User: The target is a DUF2024 family protein from Pseudomonadaceae.

Target sequence: MEVKIFDTHVRTRDGRYLHFDVLVTEELGARAGEFARRWLAGRGIDEADISQGHCSYCHSEIATAEVAEAIRLHGHYILPLEGC

Starting minibinder: VKKRSRYELTVELDENGEPVARMDVSSEALDRLFRLASEALGREGIHSFTFTLEELRAVSRRVHETESDQEVRGIASFLLYFHVRYGSSGLSIQ

Co-folded model of the target and the binder:
């Protein structure tokens, strides 16, 4: 299973910085920003709380078993990098 | 002296001898990334990808805060992602 990695940076209005990647299949690549927003909302951060956000394609790779299972169950996988 | 215009970043080979991932980048983007890394870390003469996780976070933040070029941002993302997923081994420039 090949996955696309979308690099996501978020700064909140109260000064928090979150950096995480969204991993999806090519079919769902256009929804990477939606998955990022959904994950943030689950952490209590909605669009009104965000002062700056950026989500862009980085690269592709072959999914590990963990990533592939998450994609099977939820359509995406979140890799926290900093501030999460 | 003429410098190559493009390089390929590759990650450690899988059990079949194929790279796990690769990214094609310009020499200008690499030079820019190394300069931003020097600024972020307060070190001169950075010319390799031998960073700790904490160093890569600092570099990535610096790049995100000061750089709009998607290729430079892409290099920073690639390096940090692989460090978190797979550790620091296996990265090379071709």
């Amino acid at each position: 299973m090949e996955v696309k990695i979308f690099d996501t940076h978020v700064r909140t209005r109260d000064g928090r910085y979150l950096h995480f990647d969204v991993l999806v299949t090519e079919e769902l690549g256009a929804r990477a920003g939606e998955f990022a927003r959904r994950w943030l909302a689950g952490r209590g951060i909605d669009e009104a709380d965000i002062s700056q956000g950026h989500c862009s394609y980085c690269h592709s790779e072959i999914a590990t078993a963990e990533v592939a299972e998450a994609i099977r169950l939820h359509g995406h996988y979140i890799l926290p990098l900093e501030g999460c | 002296v003429k410098k190559r215009s493009r390089y390929e970043l590759t990650v450690e080979l899988d059990e079949n001898g194929e790279p796990v991932a690769r990214m094609d980048v310009s020499s200008e983007a690499l030079d820019r990334l190394f300069r931003l890394a020097s600024e972020a870390l307060g070190r001169e003469g950075i010319h390799s990808f031998t960073f700790t996780l904490e160093e890569l976070r600092a570099v990535s933040r610096r790049v995100h805060e000061t750089e709009s070029d998607q290729e430079v941002r892409g290099i920073a993302s690639f390096l940090l992602y692989f460090h978190v997923r797979y550790g620091s081994s296996g990265l090379s420039i071709q």

All structures and outcomes here are computed predictions, with no binding measured.

What does the binder mutation A21Y do?

Expert: Ala21, on strand 2, only grazes the target's His59, Ser60 and Glu61. Tyrosine is predicted to be tolerated, and the starting design remains the incumbent. The ring rests on His59, but binder Met23 loses target Cys58 and binder Phe82 loses target Glu61, so the changes may cancel.

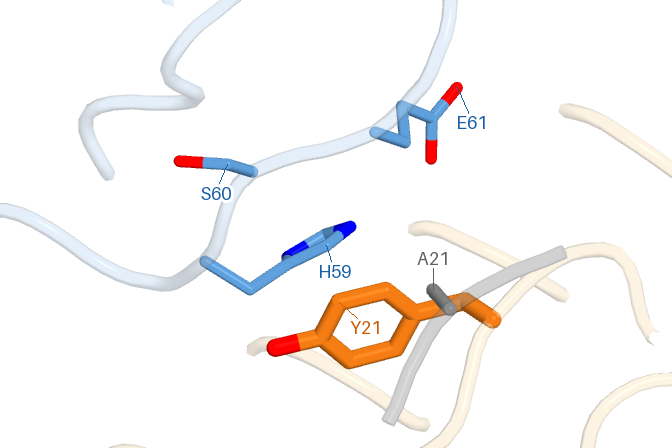
A21Y near target His59, Ser60 and Glu61, with the old side chain gray, the new one orange and target residues blue. Here and below, any dashes link polar atoms that lie close in one sampled model; the description keeps to bonds found in a majority of the models.

User: What about F82S?

Expert: Phe82, on helix 3, lies against target His59 and Glu61. The mutant is predicted to bind more tightly and becomes the incumbent. Serine makes no lasting contact, but binder Ala21 and Tyr86 now meet Glu61, while binder Ser77 loses its hydrogen bond to target Asp7. Removing the ring may let its neighbours settle against the target.

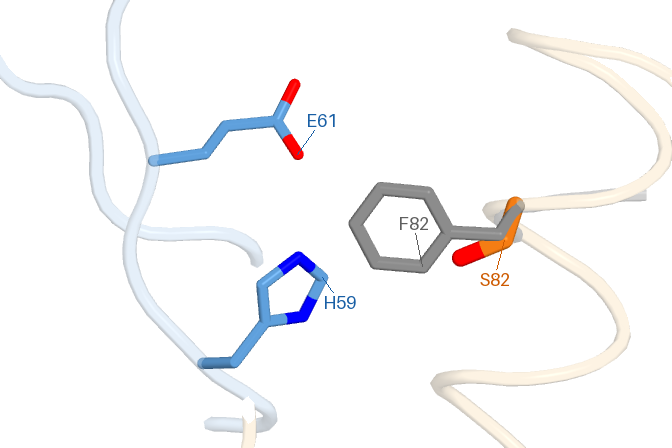
F82S beside target His59 and Glu61.

User: And E65K?

Expert: Glu65, on helix 2, forms a salt bridge with target Arg11. The predicted loss is large. No reliable bound arrangement emerges, plausibly because lysine turns an attraction into a repulsion between positive charges.

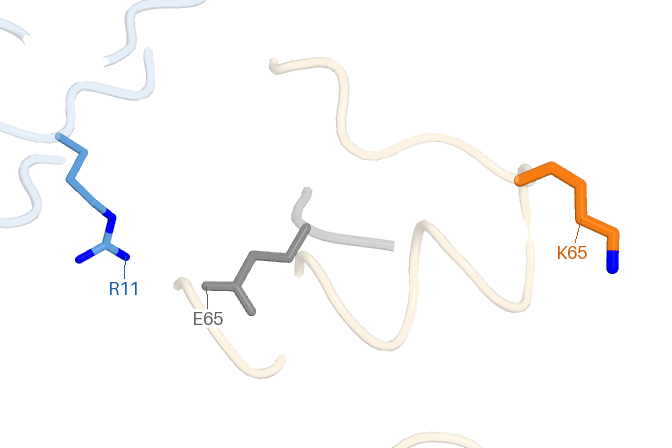
E65K overlaid on the earlier design's pose, with target Arg11.

User: How does Y81R fare?

Expert: Tyr81, on helix 3, touches target Ile5, Leu23, His59, Glu61 and Leu79, and hydrogen-bonds to Glu61. Predicted binding is weaker. Arginine keeps Ile5 and Leu79, forms a salt bridge with target Asp21 and hydrogen-bonds to His59, but gives up Leu23 and Glu61. Binder Met23 and Ser77 also leave target Cys58. The new polar links apparently cannot replace the ring's fit.

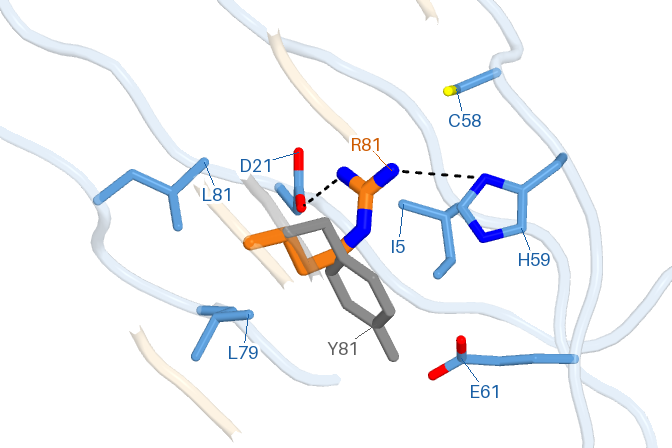
Y81R among target Ile5, Asp21, His59, Glu61 and Leu79.

User: What happens with R22V, R61K and S77R together?

Expert: Arg22, on strand 2, brushes target His59 and Ser60. Binder Arg61, on helix 2, lies on target Tyr17 and pairs with Glu82. Ser77, on helix 3, sits against target Asp7 and Cys58. The combination is predicted to be severely damaging, and the binder cannot be placed with confidence. Arginine may be too bulky at position 77, though no single mutation can be blamed.

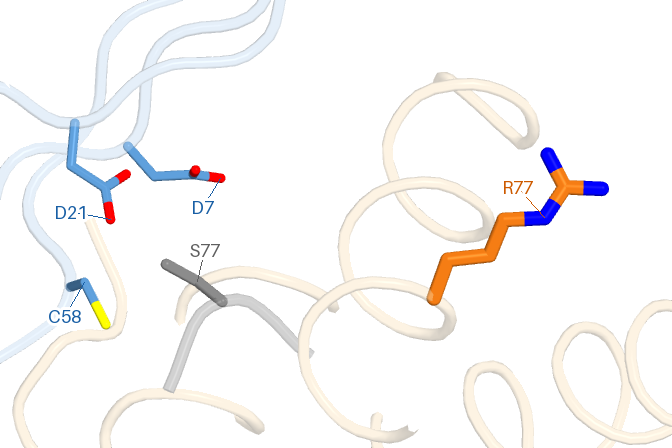
S77R overlaid on the earlier design's pose, with target Asp7, Asp21 and Cys58.

User: And T10S, E12R and V59I?

Expert: Thr10 and Glu12, on strand 1, and Val59, on helix 2, have no persistent contact with the target. The result is a predicted gain, and all three join F82S in the incumbent. The new residues make no stable contact either, so the interface does not explain the gain or show which mutation matters.

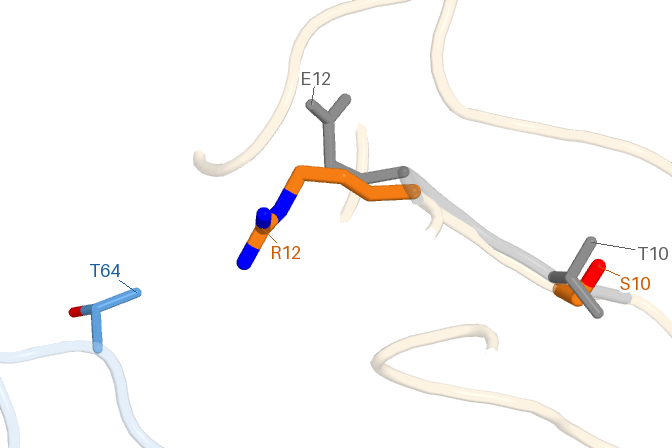
E12R and T10S, with target Thr64.

User: What does S27A do?

Expert: Ser27 is on helix 1, away from the target. Predicted binding is essentially unchanged, so the incumbent keeps serine. Alanine is also out of contact, which probably explains the indifference.

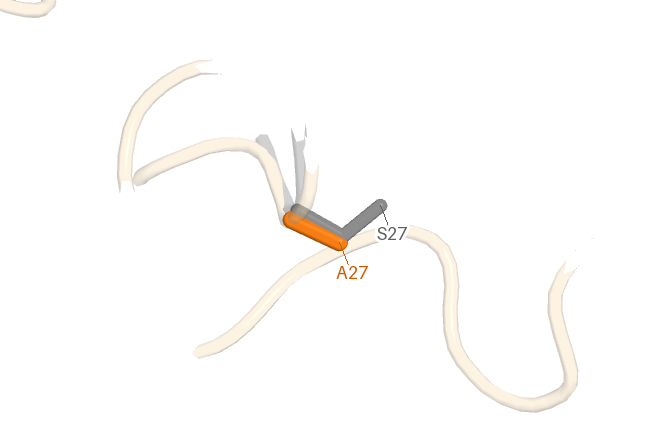
S27A, with no target residue near enough to draw.

User: What about V20H, E65D and R85I?

Expert: Val20, on strand 2, skims target Glu61 and Ile62, and binder Glu65 pairs with target Arg11. Arg85, on helix 3, hydrogen-bonds to target Thr64 and leans on Leu79. This mutant is predicted to bind more weakly. His20 grazes Glu61, Asp65 keeps the salt bridge, and Ile85 retains only Leu79. The missing hydrogen bond is a possible cause, but the three effects are not separated.

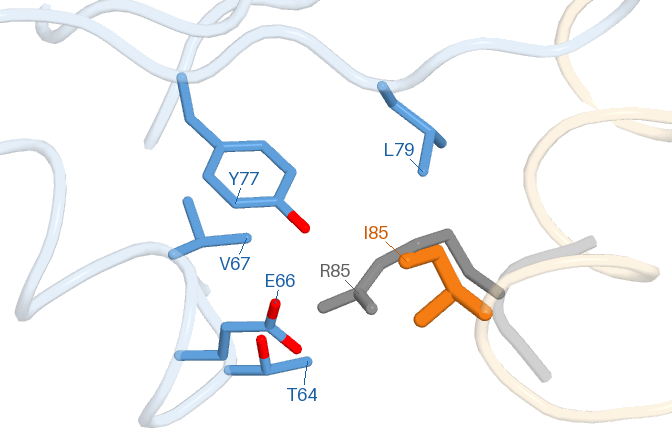
R85I near target Thr64, Val67 and Leu79.

User: And G17R?

Expert: Binder Gly17 lies in a loop, without regular target contact. Arginine is predicted to be advantageous and is carried forward in the incumbent. It does not engage the target either, so the contacts offer no reason.

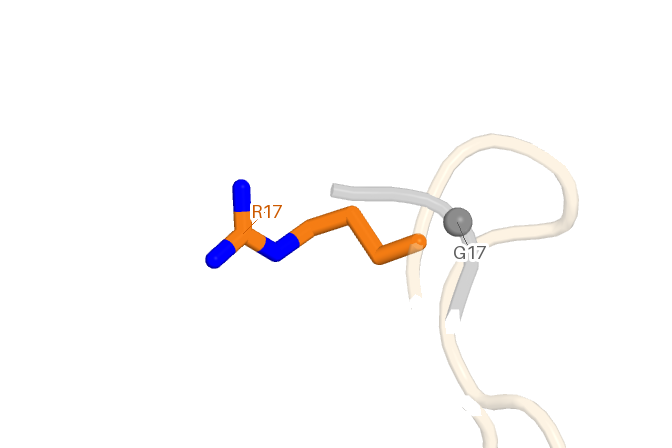
G17R, with no target residue in drawing range.

User: How does L80F compare?

Expert: Leu80, on helix 3, nestles against target Leu81. Predicted binding is much weaker. Phenylalanine touches target His19 as well as Leu81, and polar links appear elsewhere, but binder Arg57 loses its hydrogen bond to the Leu81 backbone and binder Tyr81 loses target Leu23. The larger ring may push its neighbours out of position.

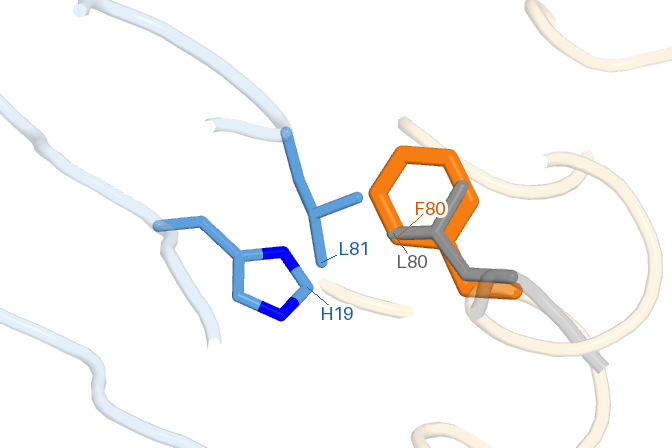
L80F beside target His19 and Leu81.

User: What happens with Y81L?

Expert: Binder Tyr81 spans target Ile5, Leu23, His59 and Leu79 while hydrogen-bonding to Glu61. Leucine brings a large predicted loss. It touches target Ile5, Asp21 and Leu79, but no longer Leu23, His59 or Glu61. Since arginine also falls short, this site seems to favor tyrosine's combination of a broad ring and a polar tip.

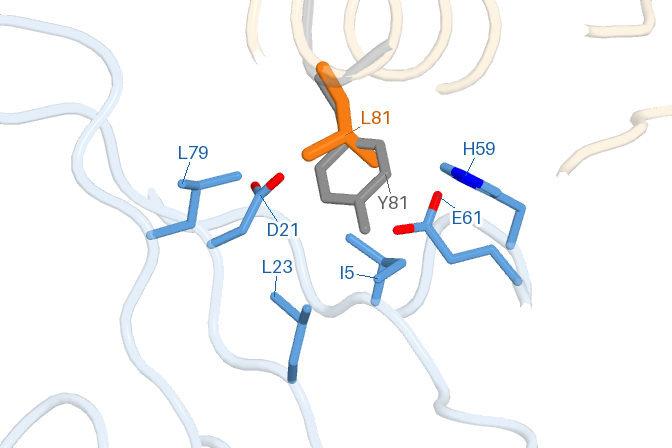
Y81L among target Ile5, Asp21, Leu23, His59, Glu61 and Leu79.

User: And F78W?

Expert: Phe78, on helix 3, rests against target His59. Tryptophan is predicted to be damaging. It keeps that contact, while binder Met23 gains His59 and binder Ser77 hydrogen-bonds to target Asp7. These contacts do not account for the loss, though the bigger ring may fit less comfortably.

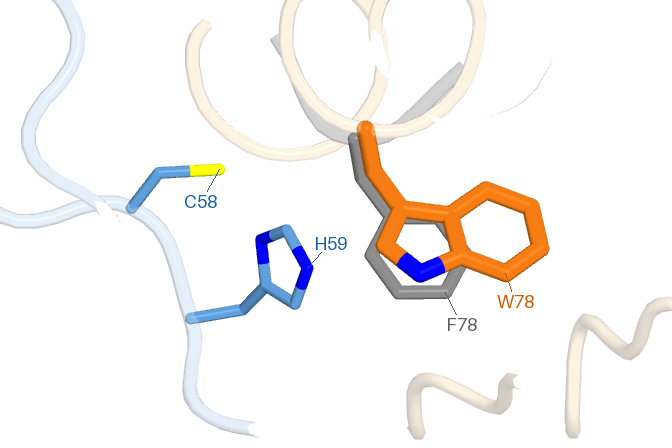
F78W beside target Cys58 and His59.

User: What do R12E, A21V and R85M do together?

Expert: In the binder, Arg12 has no steady partner, Ala21 brushes target His59 and Glu61, and Arg85 holds target Thr64 and Leu79. The mutant is predicted to bind far more weakly. Glu12 and Val21 make no lasting contact, Met85 keeps Leu79 without the Thr64 hydrogen bond, and binder Met23 and Ser77 leave target Cys58. These losses may contribute, as may undoing E12R, but their shares are unknown.

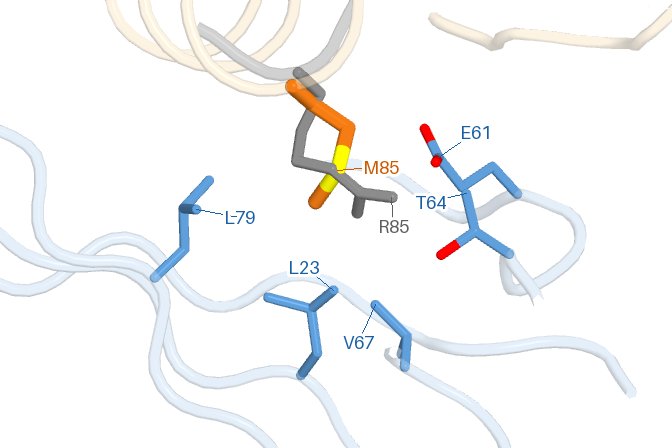
R85M near target Glu61, Thr64 and Leu79.

User: What about R85L alone?

Expert: Binder Arg85 offers a hydrogen bond to target Thr64 and packing against Leu79. The swap gives a predicted loss. Leucine preserves the packing, but its side chain cannot hydrogen-bond, suggesting that hydrophobic contact alone is not enough here.

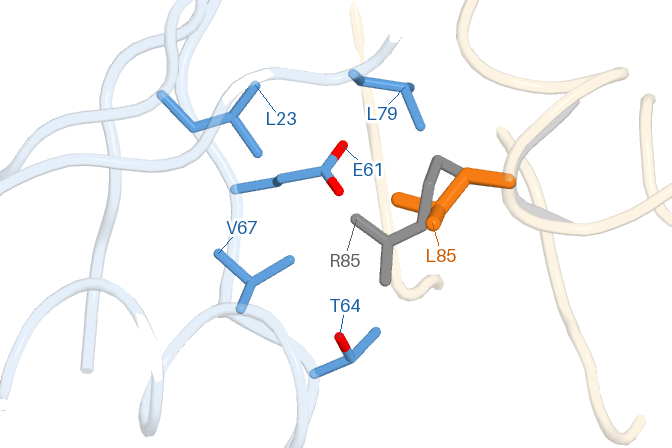
R85L near target Thr64, Val67 and Leu79.

User: How does Y81R fare on the current incumbent?

Expert: Binder Tyr81 still contacts target Ile5, Leu23, His59, Glu61 and Leu79. Here arginine is predicted to be highly damaging. It again pairs with target Asp21 and hydrogen-bonds to His59 while losing Leu23 and Glu61, and the binder's packing on target Cys58 again disappears. An added salt bridge seems a poor trade for that snug fit.

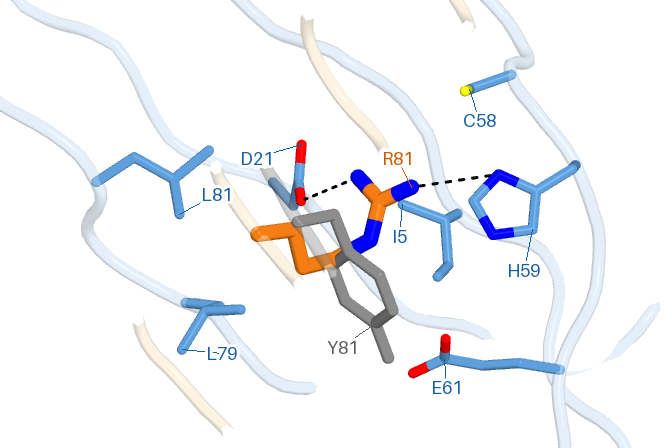
Y81R with target Ile5, Asp21, Cys58, His59, Glu61 and Leu79.

User: And R57Y?

Expert: Arg57, on helix 2, hydrogen-bonds to the backbone of target Leu81 and lies against Glu82. Predicted binding becomes far weaker. Tyrosine keeps both contacts and adds packing on Leu81, but binder Arg61 loses its salt bridge and packing with Glu82. The ring may displace that pair, and it removes a positive charge beside an acidic residue.

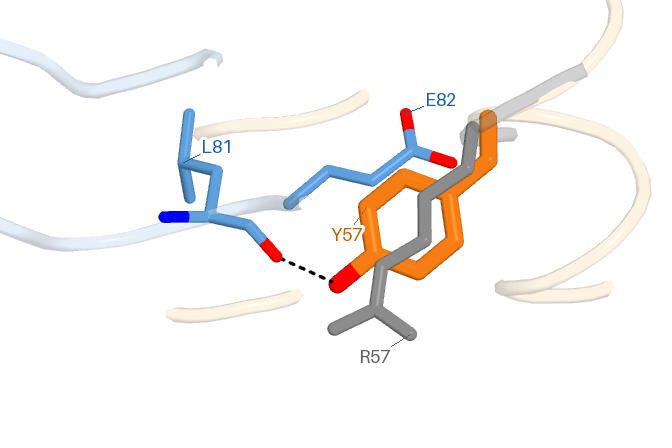
R57Y beside target Leu81 and Glu82.

User: What does R85S do?

Expert: Binder Arg85 reaches both Thr64 and Leu79 on the target. With serine, the design is predicted to bind more weakly. It scarcely meets Leu79 and makes no bond to Thr64. Taken with the leucine result, this suggests that the position needs both length and a hydrogen-bonding end.

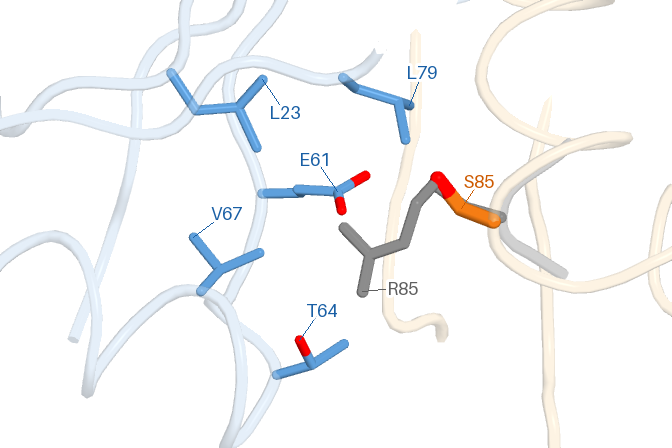
R85S near target Thr64, Val67 and Leu79.

User: What about Q70N?

Expert: Gln70, on helix 3, only lightly touches target His54 and Ser56. Asparagine is predicted to be tolerated, and the incumbent stays as it is. The shorter side chain drops out of steady contact, so that light touch probably contributes little.

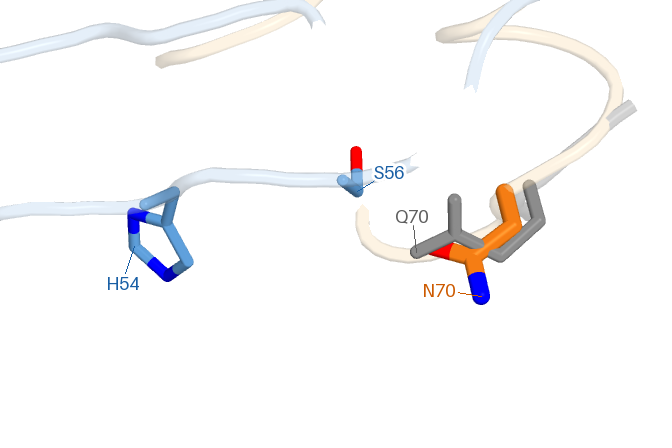
Q70N near target His54 and Ser56.

User: Which design is best overall?

Expert: It carries T10S, E12R, G17R, V59I and F82S, and is predicted to bind much more tightly than the start, with a confidently modelled interface.

Final sequence: VKKRSRYELSVRLDENREPVARMDVSSEALDRLFRLASEALGREGIHSFTFTLEELRAISRRVHETESDQEVRGIASFLLYSHVRYGSSGLSIQ

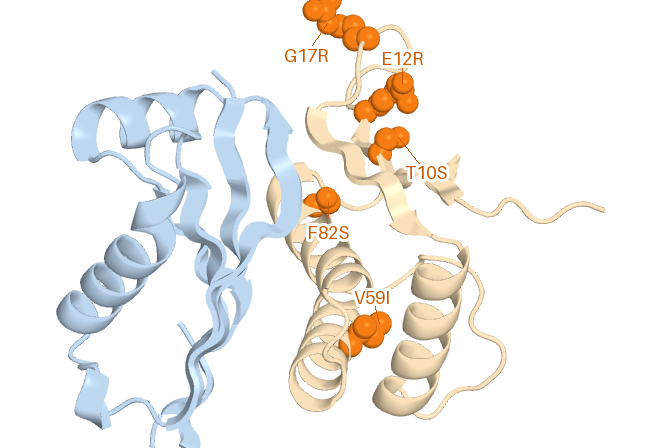
The final complex, with the target pale blue, the binder pale orange and side chains that differ from the start as orange spheres.

User: What does this target want from a binder?

Expert: The predictions favor an interface carried by binder helices 2 and 3. On helix 3, they prefer tyrosine at 81, covering target Ile5, Leu23 and Leu79 while hydrogen-bonding to Glu61, and a long hydrogen-bond donor, arginine, at 85 for target Thr64. Leucine at 80 and phenylalanine at 78 suit target Leu81 and His59, respectively, while small serine beats phenylalanine at 82.

On helix 2, they favor complementary charges: arginines at 57 and 61 around target Glu82, and an acidic residue at 65 facing target Arg11. Mutations outside the interface can also bring predicted gains, for unclear reasons.

The predictions argue against reversing the charge at binder position 65, enlarging 78 or 80, putting tyrosine at 57, replacing Tyr81 or Arg85 and, less certainly, crowding 77. They give little reward for a new contact that disturbs those already in place.